Target, a ParB-like nuclease domain-containing protein from Chryseobacterium (possibly a single domain of it): MVREATVGQAKNWISTELGMQSVKAIDDIAGKLAKNDPFVFSQPIKVVQAEGKTFILNGHHRIEAAIKMGYEGSIPYQRIPASQISQHSGFSNISELLKAFGH

Starting binder, a 113-residue nanobody (VHH): DVQLQASGGGSVQAGGSLRLSCVASQNLSSFLFMGWYRQVPGSQRERVALIFNDVKDYAGSVEGRFTISRDNAKNSIYLQMNNLKPEDSAVYYCRATQFRNYWGQGTQVTVSS

This is the structural model for those sequences.
Amino acid sequence: MVREATVGQAKNWISTELGMQSVKAIDDIAGKLAKNDPFVFSQPIKVVQAEGKTFILNGHHRIEAAIKMGYEGSIPYQRIPASQISQHSGFSNISELLKAFGH
Amino acid sequence: DVQLQASGGGSVQAGGSLRLSCVASQNLSSFLFMGWYRQVPGSQRERVALIFNDVKDYAGSVEGRFTISRDNAKNSIYLQMNNLKPEDSAVYYCRATQFRNYWGQGTQVTVSS
């Protein structure tokens, strides 16, 4: 089931992407959003929900670009079950993710 | 700017069928989401059917009875509604998304028992 979020909802999601954010990558995506490039969100953002929080497993730069541009459209996302997190992230399980980024 | 023109609503007895159409002012390939929503007065607009890429998704209440489709050559999306029930009575809106959400003006569907 494909889910939709607004920028207002996605602003509260927590990034779990380790390493430095690339300003260039965010700006490149922002330019594509401004041109209505359909491939920016052709693959849903992947998240996991735990302890009342939503963690981004994949797609942080695309969300940051959407926030930067005031994107008014829909952000497609997929909720990954906690049991499948190792298939979609660098974490072995939800406990490891929560230890690193939880609270 | 995108224009969406919805049509095909009307009155029908329970068990009947209707086909809604929505014509877009741009190629359908320019949209991320395309779909149909409905609203009964006093309630929030609810999703009925959606296309995302080539994947179709339906509300549980209409699954098996409604079919969303598109015709890229006519810049149109459709909702085929079969085995209609009185609870399907609502204003139906088409929606398409790019950088912004765009809505059609709505078309009334009324199903009599």
């Amino acid at each position: 089931m494909v889910r939709e979020a607004t920028v207002g909802q996605a602003k509260n999601w927590i990034s779990t992407e380790l390493g430095m954010q690339s300003v260039k990558a965010i700006d490149d995506i922002a330019g594509k959003l401004a041109k209505n490039d359909p491939f920016v969100f052709s693959q849903p953002i992947k998240v996991v929900q735990a302890e009342g929080k939503t963690f981004i497993l994949n797609g942080h730069h695309r969300i940051e670009a959407a926030i930067k541009m005031g994107y008014e459209g829909s952000i497609p996302y997929q909720r990954i079950p906690a049991s499948q997190i190792s298939q979609h992230s660098g974490f072995s399980n939800i406990s490891e993710l929560l230890k690193a980024f939880g609270h | 700017d995108v224009q969406l023109q919805a049509s095909g609503g009307g009155s029908v007895q329970a068990g009947g069928s209707l086909r809604l159409s929505c014509v877009a002012s741009q190629n359908l390939s320019s949209f991320l989401f395309m779909g149909w929503y409905r609203q009964v007065p006093g309630s929030q607009r609810e999703r009925v059917a959606l296309i995302f890429n080539d994947v179709k998704d339906y509300a549980g209440s209409v699954e098996g009875r409604f079919t969303i489709s598109r015709d890229n050559a006519k810049n149109s999306i459709y909702l085929q509604m079969n085995n209609l029930k009185p609870e399907d009575s609502a204003v139906y809106y088409c929606r398409a998304t790019q950088f912004r959400n765009y809505w059609g003006q709505g078309t009334q569907v009324t199903v009599s028992s």

Residues were numbered sequentially along each chain, without an antibody numbering scheme. All structures were computed, and each change in binding reflects how a prediction model rated the variant's interface, not a measurement.

The site consisted mostly of loops. On one side, target Val2, Glu4, Pro76 and the Phe41–Pro44 loop faced the nanobody's CDR1, CDR2 and framework. On the other, target Leu33, Asn36 and the Met69–Ser74 stretch faced CDR3. Each mutant was made from, and compared with, the current lead, which was initially the starting binder.

Ser29→Ala was predicted to be indistinguishable from the current lead and was not retained. This CDR1 position only grazed target Pro38 with either side chain, so the serine hydroxyl probably contributed little to the interface.

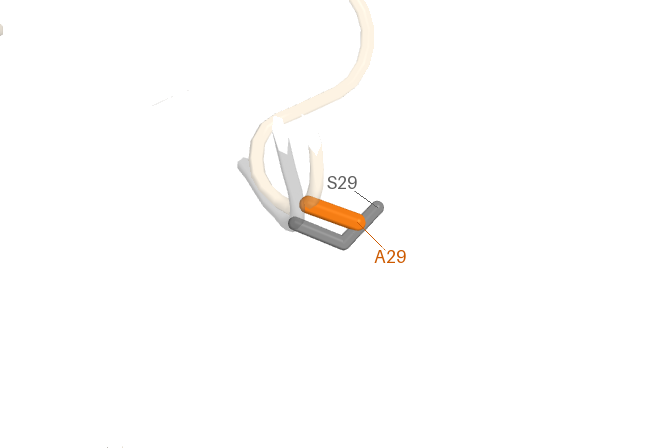
Ser29→Ala, with the old side chain gray and the new one orange; target residues are blue in the close-ups, but none lies near enough to be drawn here. Each close-up shows one of several predicted models, with close polar atoms joined by dashes; the description keeps to bonds found in a majority of the models.

The Phe33→Arg+Arg100→Lys mutant was predicted to bind far worse, and could not be placed reliably on the target. Binder Phe33, in CDR1, had rested against target Val2, Glu4, Ser74 and Pro76, while Arg100, in CDR3, had lain against target Glu72. A charge in the partly nonpolar patch at position 33 may have been costly, but the effects of the two substitutions could not be separated.

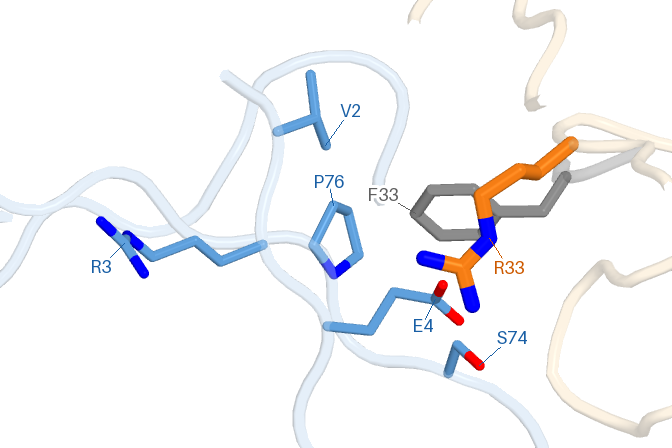
Phe33→Arg, laid onto the earlier design's pose, with target Val2, Glu4, Ser74 and Pro76.

For Phe99→Trp, the computed verdict was greatly reduced binding, with no dependable model of the complex. Binder Phe99, in CDR3, had nestled among target Leu33, Met69, Gly70 and Tyr71, while its main chain hydrogen-bonded to target Asn36 and to the backbone of Glu72 and Gly73. The larger indole presumably could not fit without disturbing that arrangement.

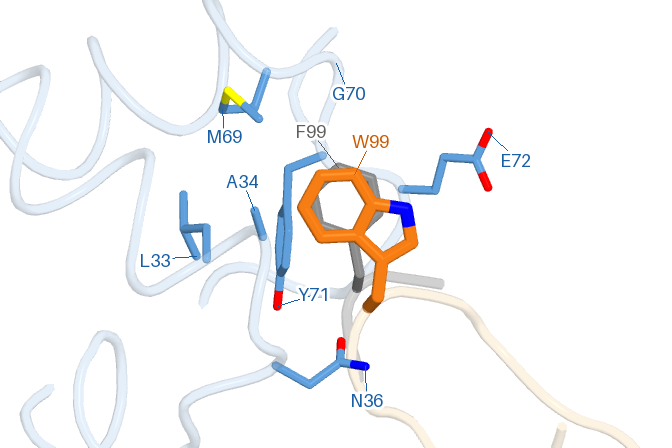
Phe99→Trp with target Leu33, Asn36 and Met69 through Glu72.

Gln98→His was classified by the prediction as affinity-reducing. Like glutamine, histidine at this CDR3 position lay against target Asn36 and kept a main-chain hydrogen bond to target Tyr71. The neighboring binder Phe99, however, lost its main-chain bond to Asn36, suggesting that the ring had nudged the loop or the asparagine out of alignment.

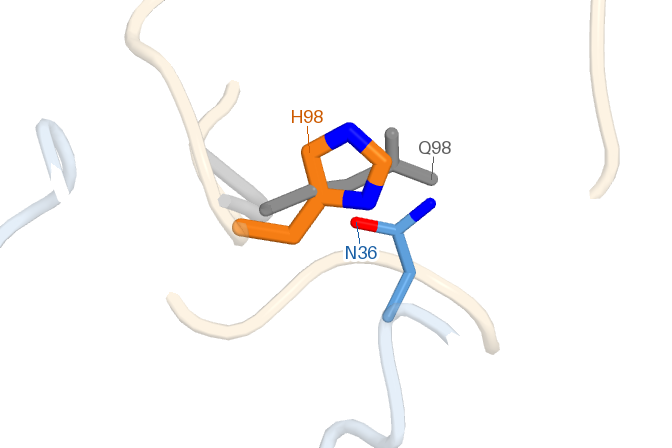
Gln98→His beside target Asn36.

Phe99→Val was flagged as probably much looser than the current lead, and no credible binding mode emerged. Valine is hydrophobic but short and branched close to the backbone, so it probably could not reach as far as the phenyl ring into the recess bounded by target Leu33 and Met69.

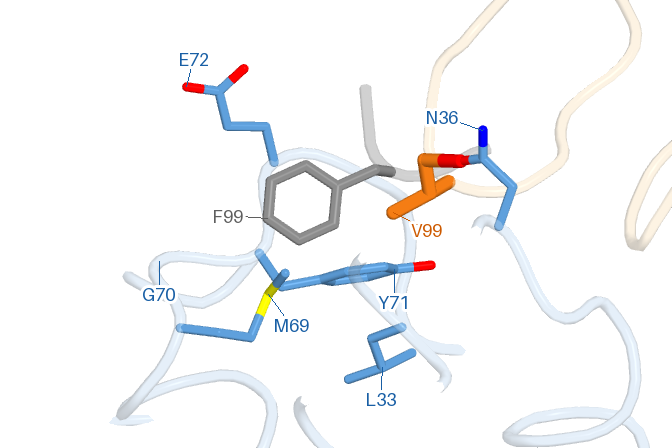
Phe99→Val with target Leu33, Asn36 and Met69 through Glu72.

The Asp57→Trp+Phe99→Leu mutant was expected to bind far worse, and its position on the target was uncertain. Binder Asp57, in CDR2, had made only glancing contact with target Met1, whereas Phe99 had been extensively engaged. The leucine was therefore the likelier cause, although this pair alone could not establish that.

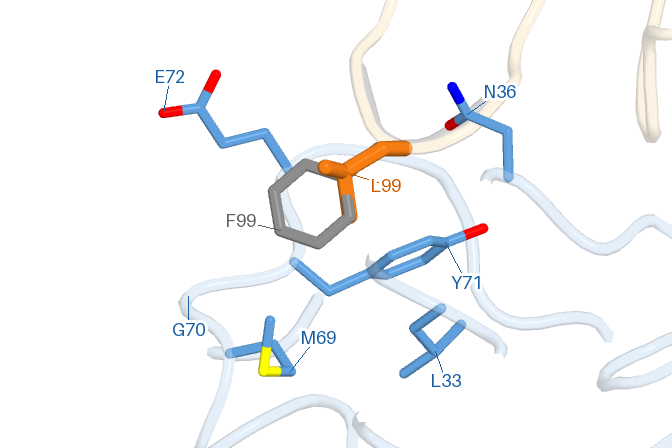
Phe99→Leu from the double mutant, with target Leu33, Asn36 and Met69 through Glu72.

The predicted verdict on Phe33→Asn+Asp57→Ile was sharply reduced binding, again without a trustworthy complex. Asparagine put a small polar amide where the binder's ring had covered target Val2 and Pro76, and isoleucine removed a charge near target Met1. Losing nonpolar contact at position 33 was a plausible cost, but neither substitution was tested alone.

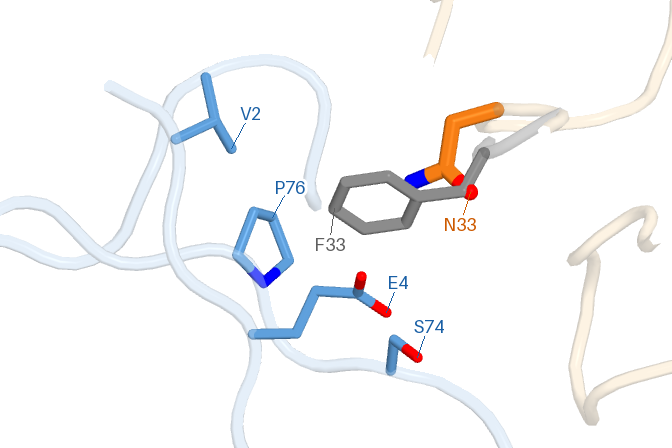
Phe33→Asn, laid onto the earlier design's pose, with target Val2, Glu4, Ser74 and Pro76.

Phe99→Leu alone was classified as strongly affinity-reducing in the model, which found no convincing placement. The leucine was thus sufficient to account for the earlier result with Asp57→Trp. Hydrophobicity by itself appeared inadequate here, perhaps because a branched aliphatic group cannot reproduce the fit of a flat ring against target Gly70 and Tyr71.

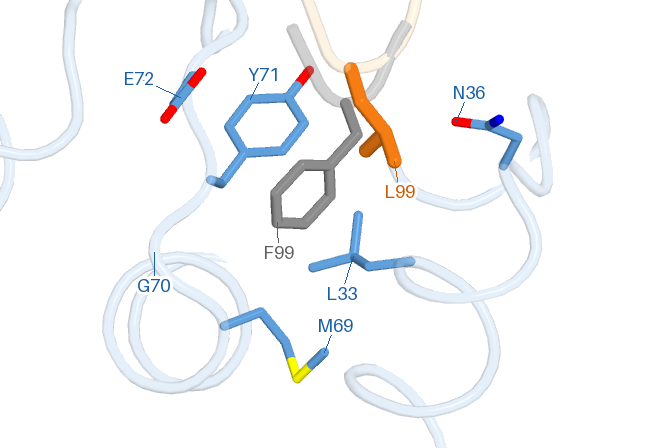
Phe99→Leu as a single substitution, with target Leu33, Asn36 and Met69 through Glu72.

Arg95→Asp was flagged as probably far looser than the current lead and yielded no reliable complex. Binder Arg95, at the base of CDR3, had formed a salt bridge with target Glu4 and a hydrogen bond to target Ser74. Aspartate is much shorter and oppositely charged, so it likely replaced the attraction to Glu4 with repulsion.

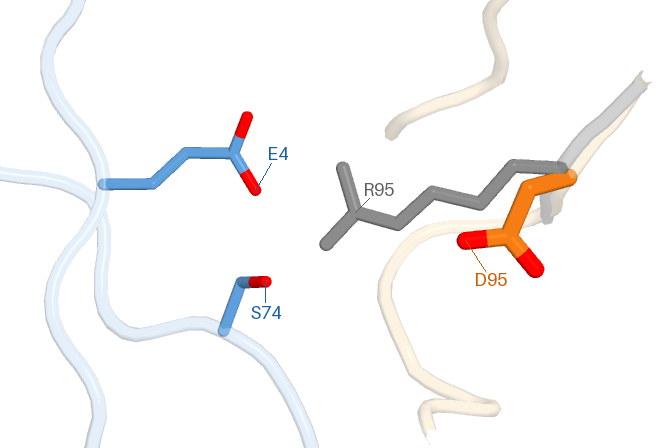
Arg95→Asp, laid onto the earlier design's pose, with target Glu4 and Ser74.

The Phe33→Tyr mutant was predicted to bind much worse, with no well-defined orientation on the target. Only a hydroxyl had been added to the binder's ring. The space enclosed by target Val2, Glu4, Ser74 and Pro76 may have offered neither room nor a suitable hydrogen-bonding partner for it.

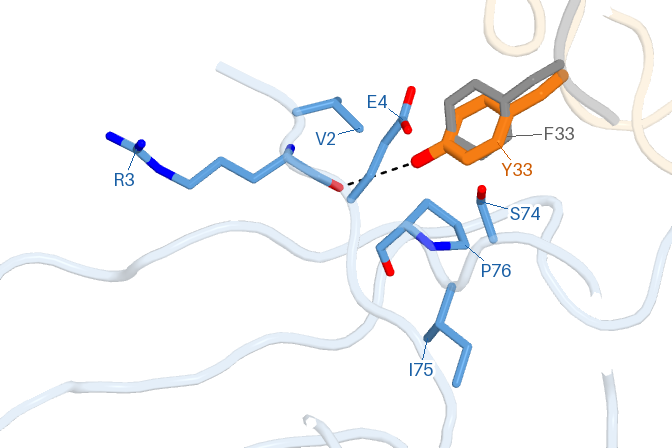
Phe33→Tyr with target Val2 through Glu4 and Ser74 through Pro76.

For Phe52→Tyr, the computed verdict was improved binding, and this mutant became the current lead. Binder Phe52, in CDR2, had lain against target Val2, Ser42, Pro44 and Pro76. Tyrosine kept the contacts with Val2 and Pro76 and added hydrogen bonds to the backbone of target Phe41 and Ser42. Nearby, binder Arg47 gained a hydrogen bond to the Val2 backbone, binder Leu50 came against Val2, and binder Asn53 settled against Ser42. The exposed main chain of the target loop seemed to give this hydroxyl the partners it needed, while the ring preserved nonpolar contact.

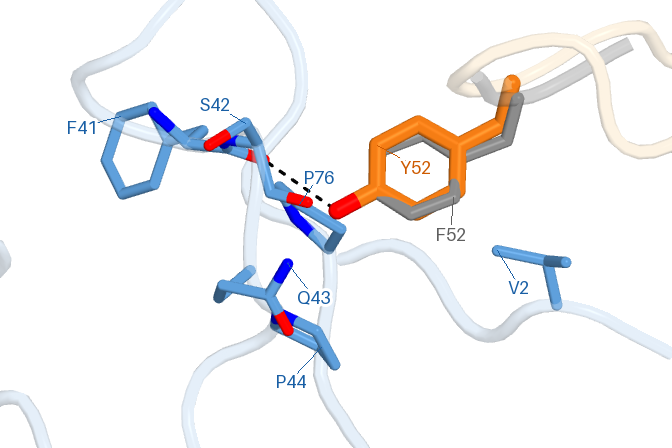
Phe52→Tyr with target Val2, Phe41 through Pro44, and Pro76.

Phe33→Val, made on the Tyr52 lead, was classified by the prediction as strongly affinity-reducing, and the complex could not be modeled with confidence. Valine would cover much less of target Val2, Glu4, Ser74 and Pro76 than the ring had. In this background, the rest of the interface apparently did not compensate.

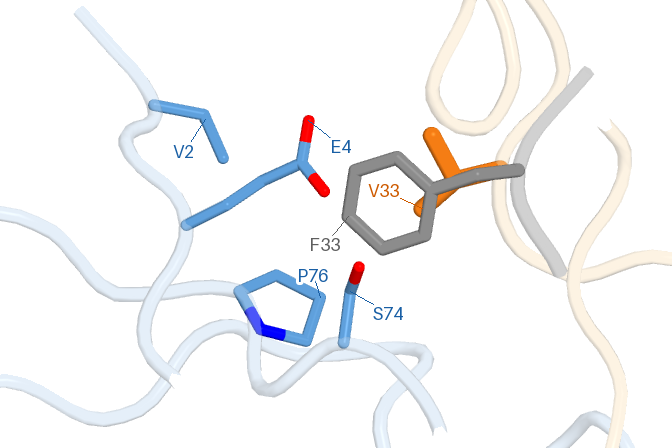
Phe33→Val with target Val2, Glu4, Ser74 and Pro76.

Arg100→Pro was flagged as probably much looser than the current lead, with no dependable binding mode. In the lead, binder Arg100 both lay against target Glu72 and formed a salt bridge with it. Proline removes the charge, lacks a backbone NH and restricts the main chain directly beside binder Phe99, and any of these could have unsettled CDR3.

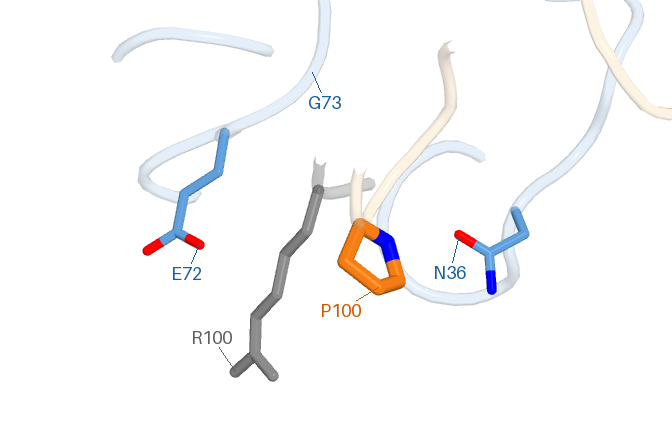
Arg100→Pro with target Asn36, Glu72 and Gly73.

The Tyr52→Pro+Arg100→Lys mutant was expected to bind far worse and could not be positioned reliably. Proline removed the ring that met target Val2 and Pro76, along with the hydroxyl that could bond to the target's Phe41–Ser42 backbone. Lysine kept a positive charge for target Glu72. Proline was the more drastic change, but Lys100 appeared only in double mutants, so its own effect remained unknown.

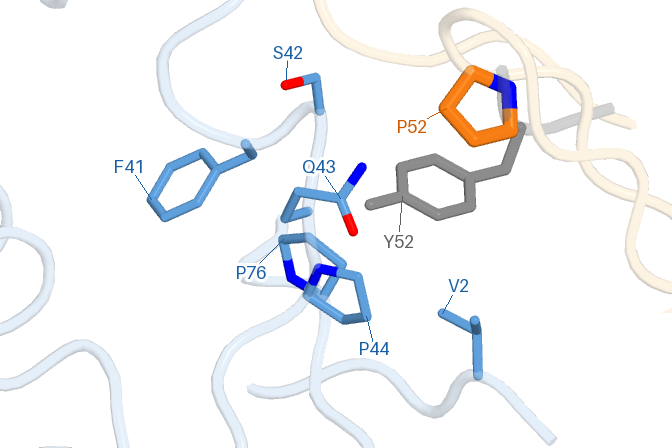
Tyr52→Pro with target Val2, Phe41 through Pro44, and Pro76.

The predicted verdict on Gln98→Ile was greatly reduced binding. In the current lead, binder Gln98 simply lay against target Asn36. Isoleucine kept that contact, reached target Pro38 and made a main-chain hydrogen bond to target Tyr71, yet binder Phe99 lost its bond to Asn36, as it had with histidine. The shared loss suggested that the geometry around Asn36 mattered more than added contact, although it did not explain why isoleucine fared so poorly.

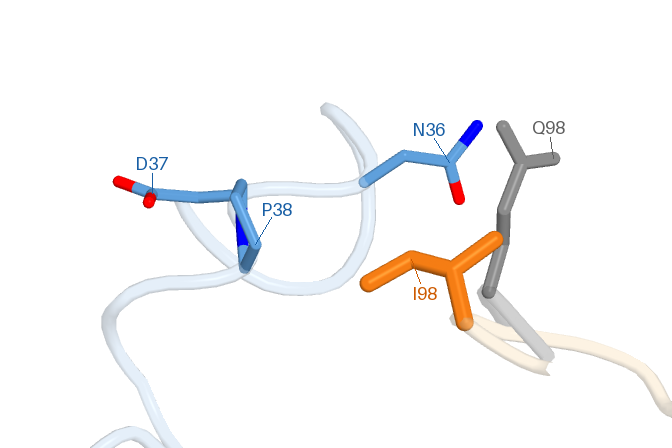
Gln98→Ile with target Asn36, Asp37 and Pro38.

Asn53→Val+Gln98→Asn was classified by the model as affinity-enhancing and became the current lead. In CDR2, valine stayed against target Ser42 but gave up the asparagine's hydrogen bond to its backbone. In CDR3, binder Asn98 remained against target Asn36 and made the main-chain bond to target Tyr71, while binder Arg100 lost its close packing with target Glu72. The bond from binder Phe99 to Asn36 survived, perhaps because the shorter amide crowded that region less than histidine or isoleucine had. Neither substitution was isolated, so the gain could be credited only to the pair.

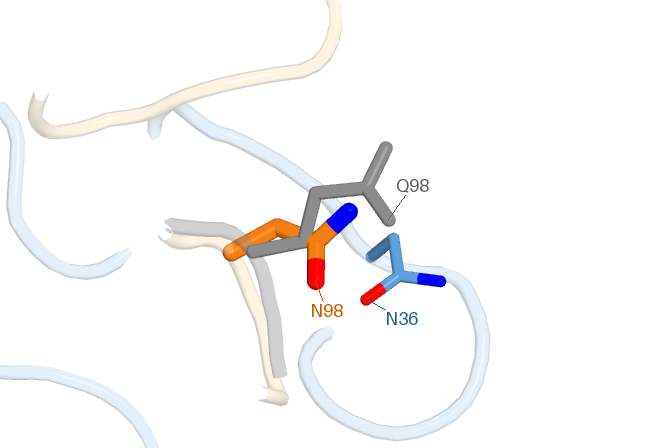
Gln98→Asn from the double mutant, beside target Asn36.

Asp57→Gln+Phe99→Val was flagged as probably looser than the current lead. In that lead, binder Asp57 lay against target Val2 and hydrogen-bonded to its backbone; glutamine preserved both interactions and also reached target Met1. Binder Val99 kept the main-chain bonds to target Glu72 and Gly73 and touched target Leu33, Asn36, Pro38 and Tyr71, but lost Met69, Gly70 and the hydrogen bond to Asn36. Binder Asn98 also lost its contacts with Asn36 and Tyr71. New contacts from binder Leu32 to target Pro38 and Phe39, and from binder Tyr52 to target Pro44, apparently did not offset the poorer seating of CDR3.

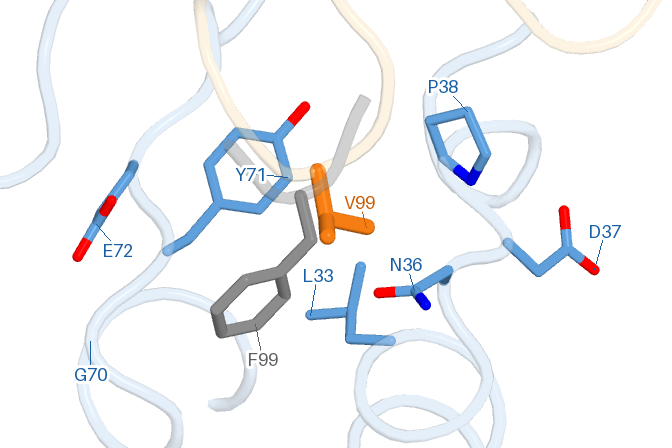
Phe99→Val from the double mutant, with target Leu33, Asn36 through Pro38, and Gly70 through Glu72.

The mutant carrying Phe99→Val alone on the same lead was predicted to bind far worse, with no credible complex. Valine thus remained a poor replacement for the ring that met target Leu33 and Met69 through Tyr71. Comparison with the preceding mutant suggested that Gln57 had softened the loss, although it was never tested alongside Phe99.

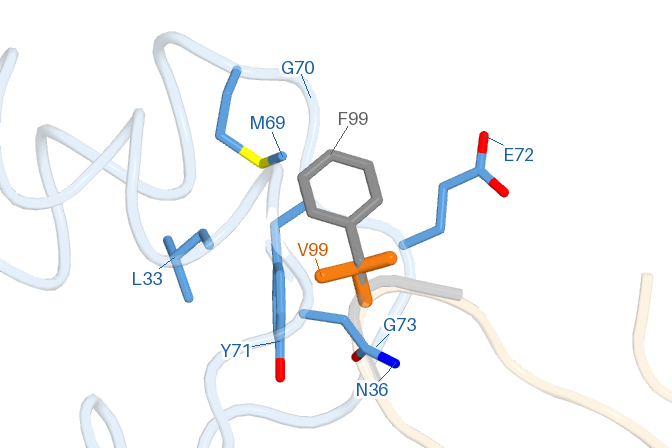
Phe99→Val as a single substitution, with target Leu33, Asn36 and Met69 through Gly73.

For Phe33→Val, now made on the lead carrying Tyr52, Val53 and Asn98, the computed verdict was improved binding, and the substitution was retained. Valine lost the ring's contact with target Val2 and only brushed target Glu4, Ser74 and Pro76. Binder Thr97 came against Ser74, while binder Arg95 lost its hydrogen bond to that residue. The smaller side chain may have let CDR3 settle differently, but the contacts did not clearly explain the gain. The same substitution had been strongly unfavorable before Asn53→Val+Gln98→Asn was introduced, so its predicted effect depended on the background.

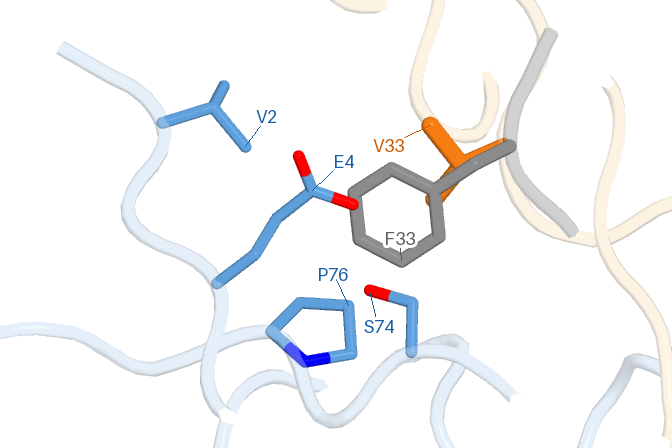
Phe33→Val in the Tyr52, Val53 and Asn98 background, with target Val2, Glu4, Ser74 and Pro76.

The best design overall carried Phe33→Val+Phe52→Tyr+Asn53→Val+Gln98→Asn. It was predicted to bind far better than the starting nanobody, and its interface was modeled with confidence.

Final binder: DVQLQASGGGSVQAGGSLRLSCVASQNLSSFLVMGWYRQVPGSQRERVALIYVDVKDYAGSVEGRFTISRDNAKNSIYLQMNNLKPEDSAVYYCRATNFRNYWGQGTQVTVSS

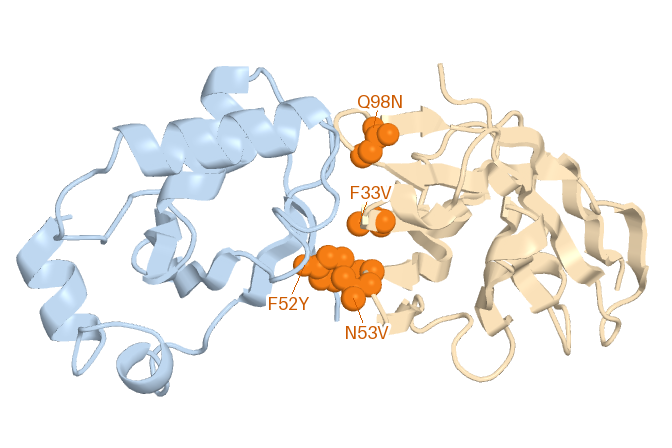
The final complex, with the target pale blue, the binder pale orange and the side chains that differ from the start shown as orange spheres.

Taken together, the predictions favored a binder that combined well-fitted aromatic rings with hydrogen bonds to the target's loop backbone. At binder position 99 they favored phenylalanine, seated among target Leu33, Met69, Gly70 and Tyr71, with its main chain bonded to target Asn36, Glu72 and Gly73. At binder position 52 they favored tyrosine, which covered target Val2 and Pro76 while bonding to the Phe41–Ser42 backbone. Positive charge suited the acidic residues: binder Arg47 and Arg95, supported by a hydrogen bond from Tyr37, engaged target Glu4, and binder Arg100 paired with target Glu72. Binder Leu32, against target Pro38, Phe41 and Pro76, and binder Leu50 and Asp57, against target Val2, completed the surface, although their individual contributions were not isolated.

The predictions also favored a small amide at binder position 98 together with valine at 53, and valine at 33 only once that pair was present. They disfavored tryptophan, leucine or valine at 99, histidine or isoleucine at 98, aspartate at 95, proline at 100 and tyrosine at 33. Double mutants with proline at 52, or with arginine or asparagine at 33, were likewise predicted to bind poorly. Above all, the models favored leaving the fit of binder Phe99 and its main-chain bond to target Asn36 undisturbed.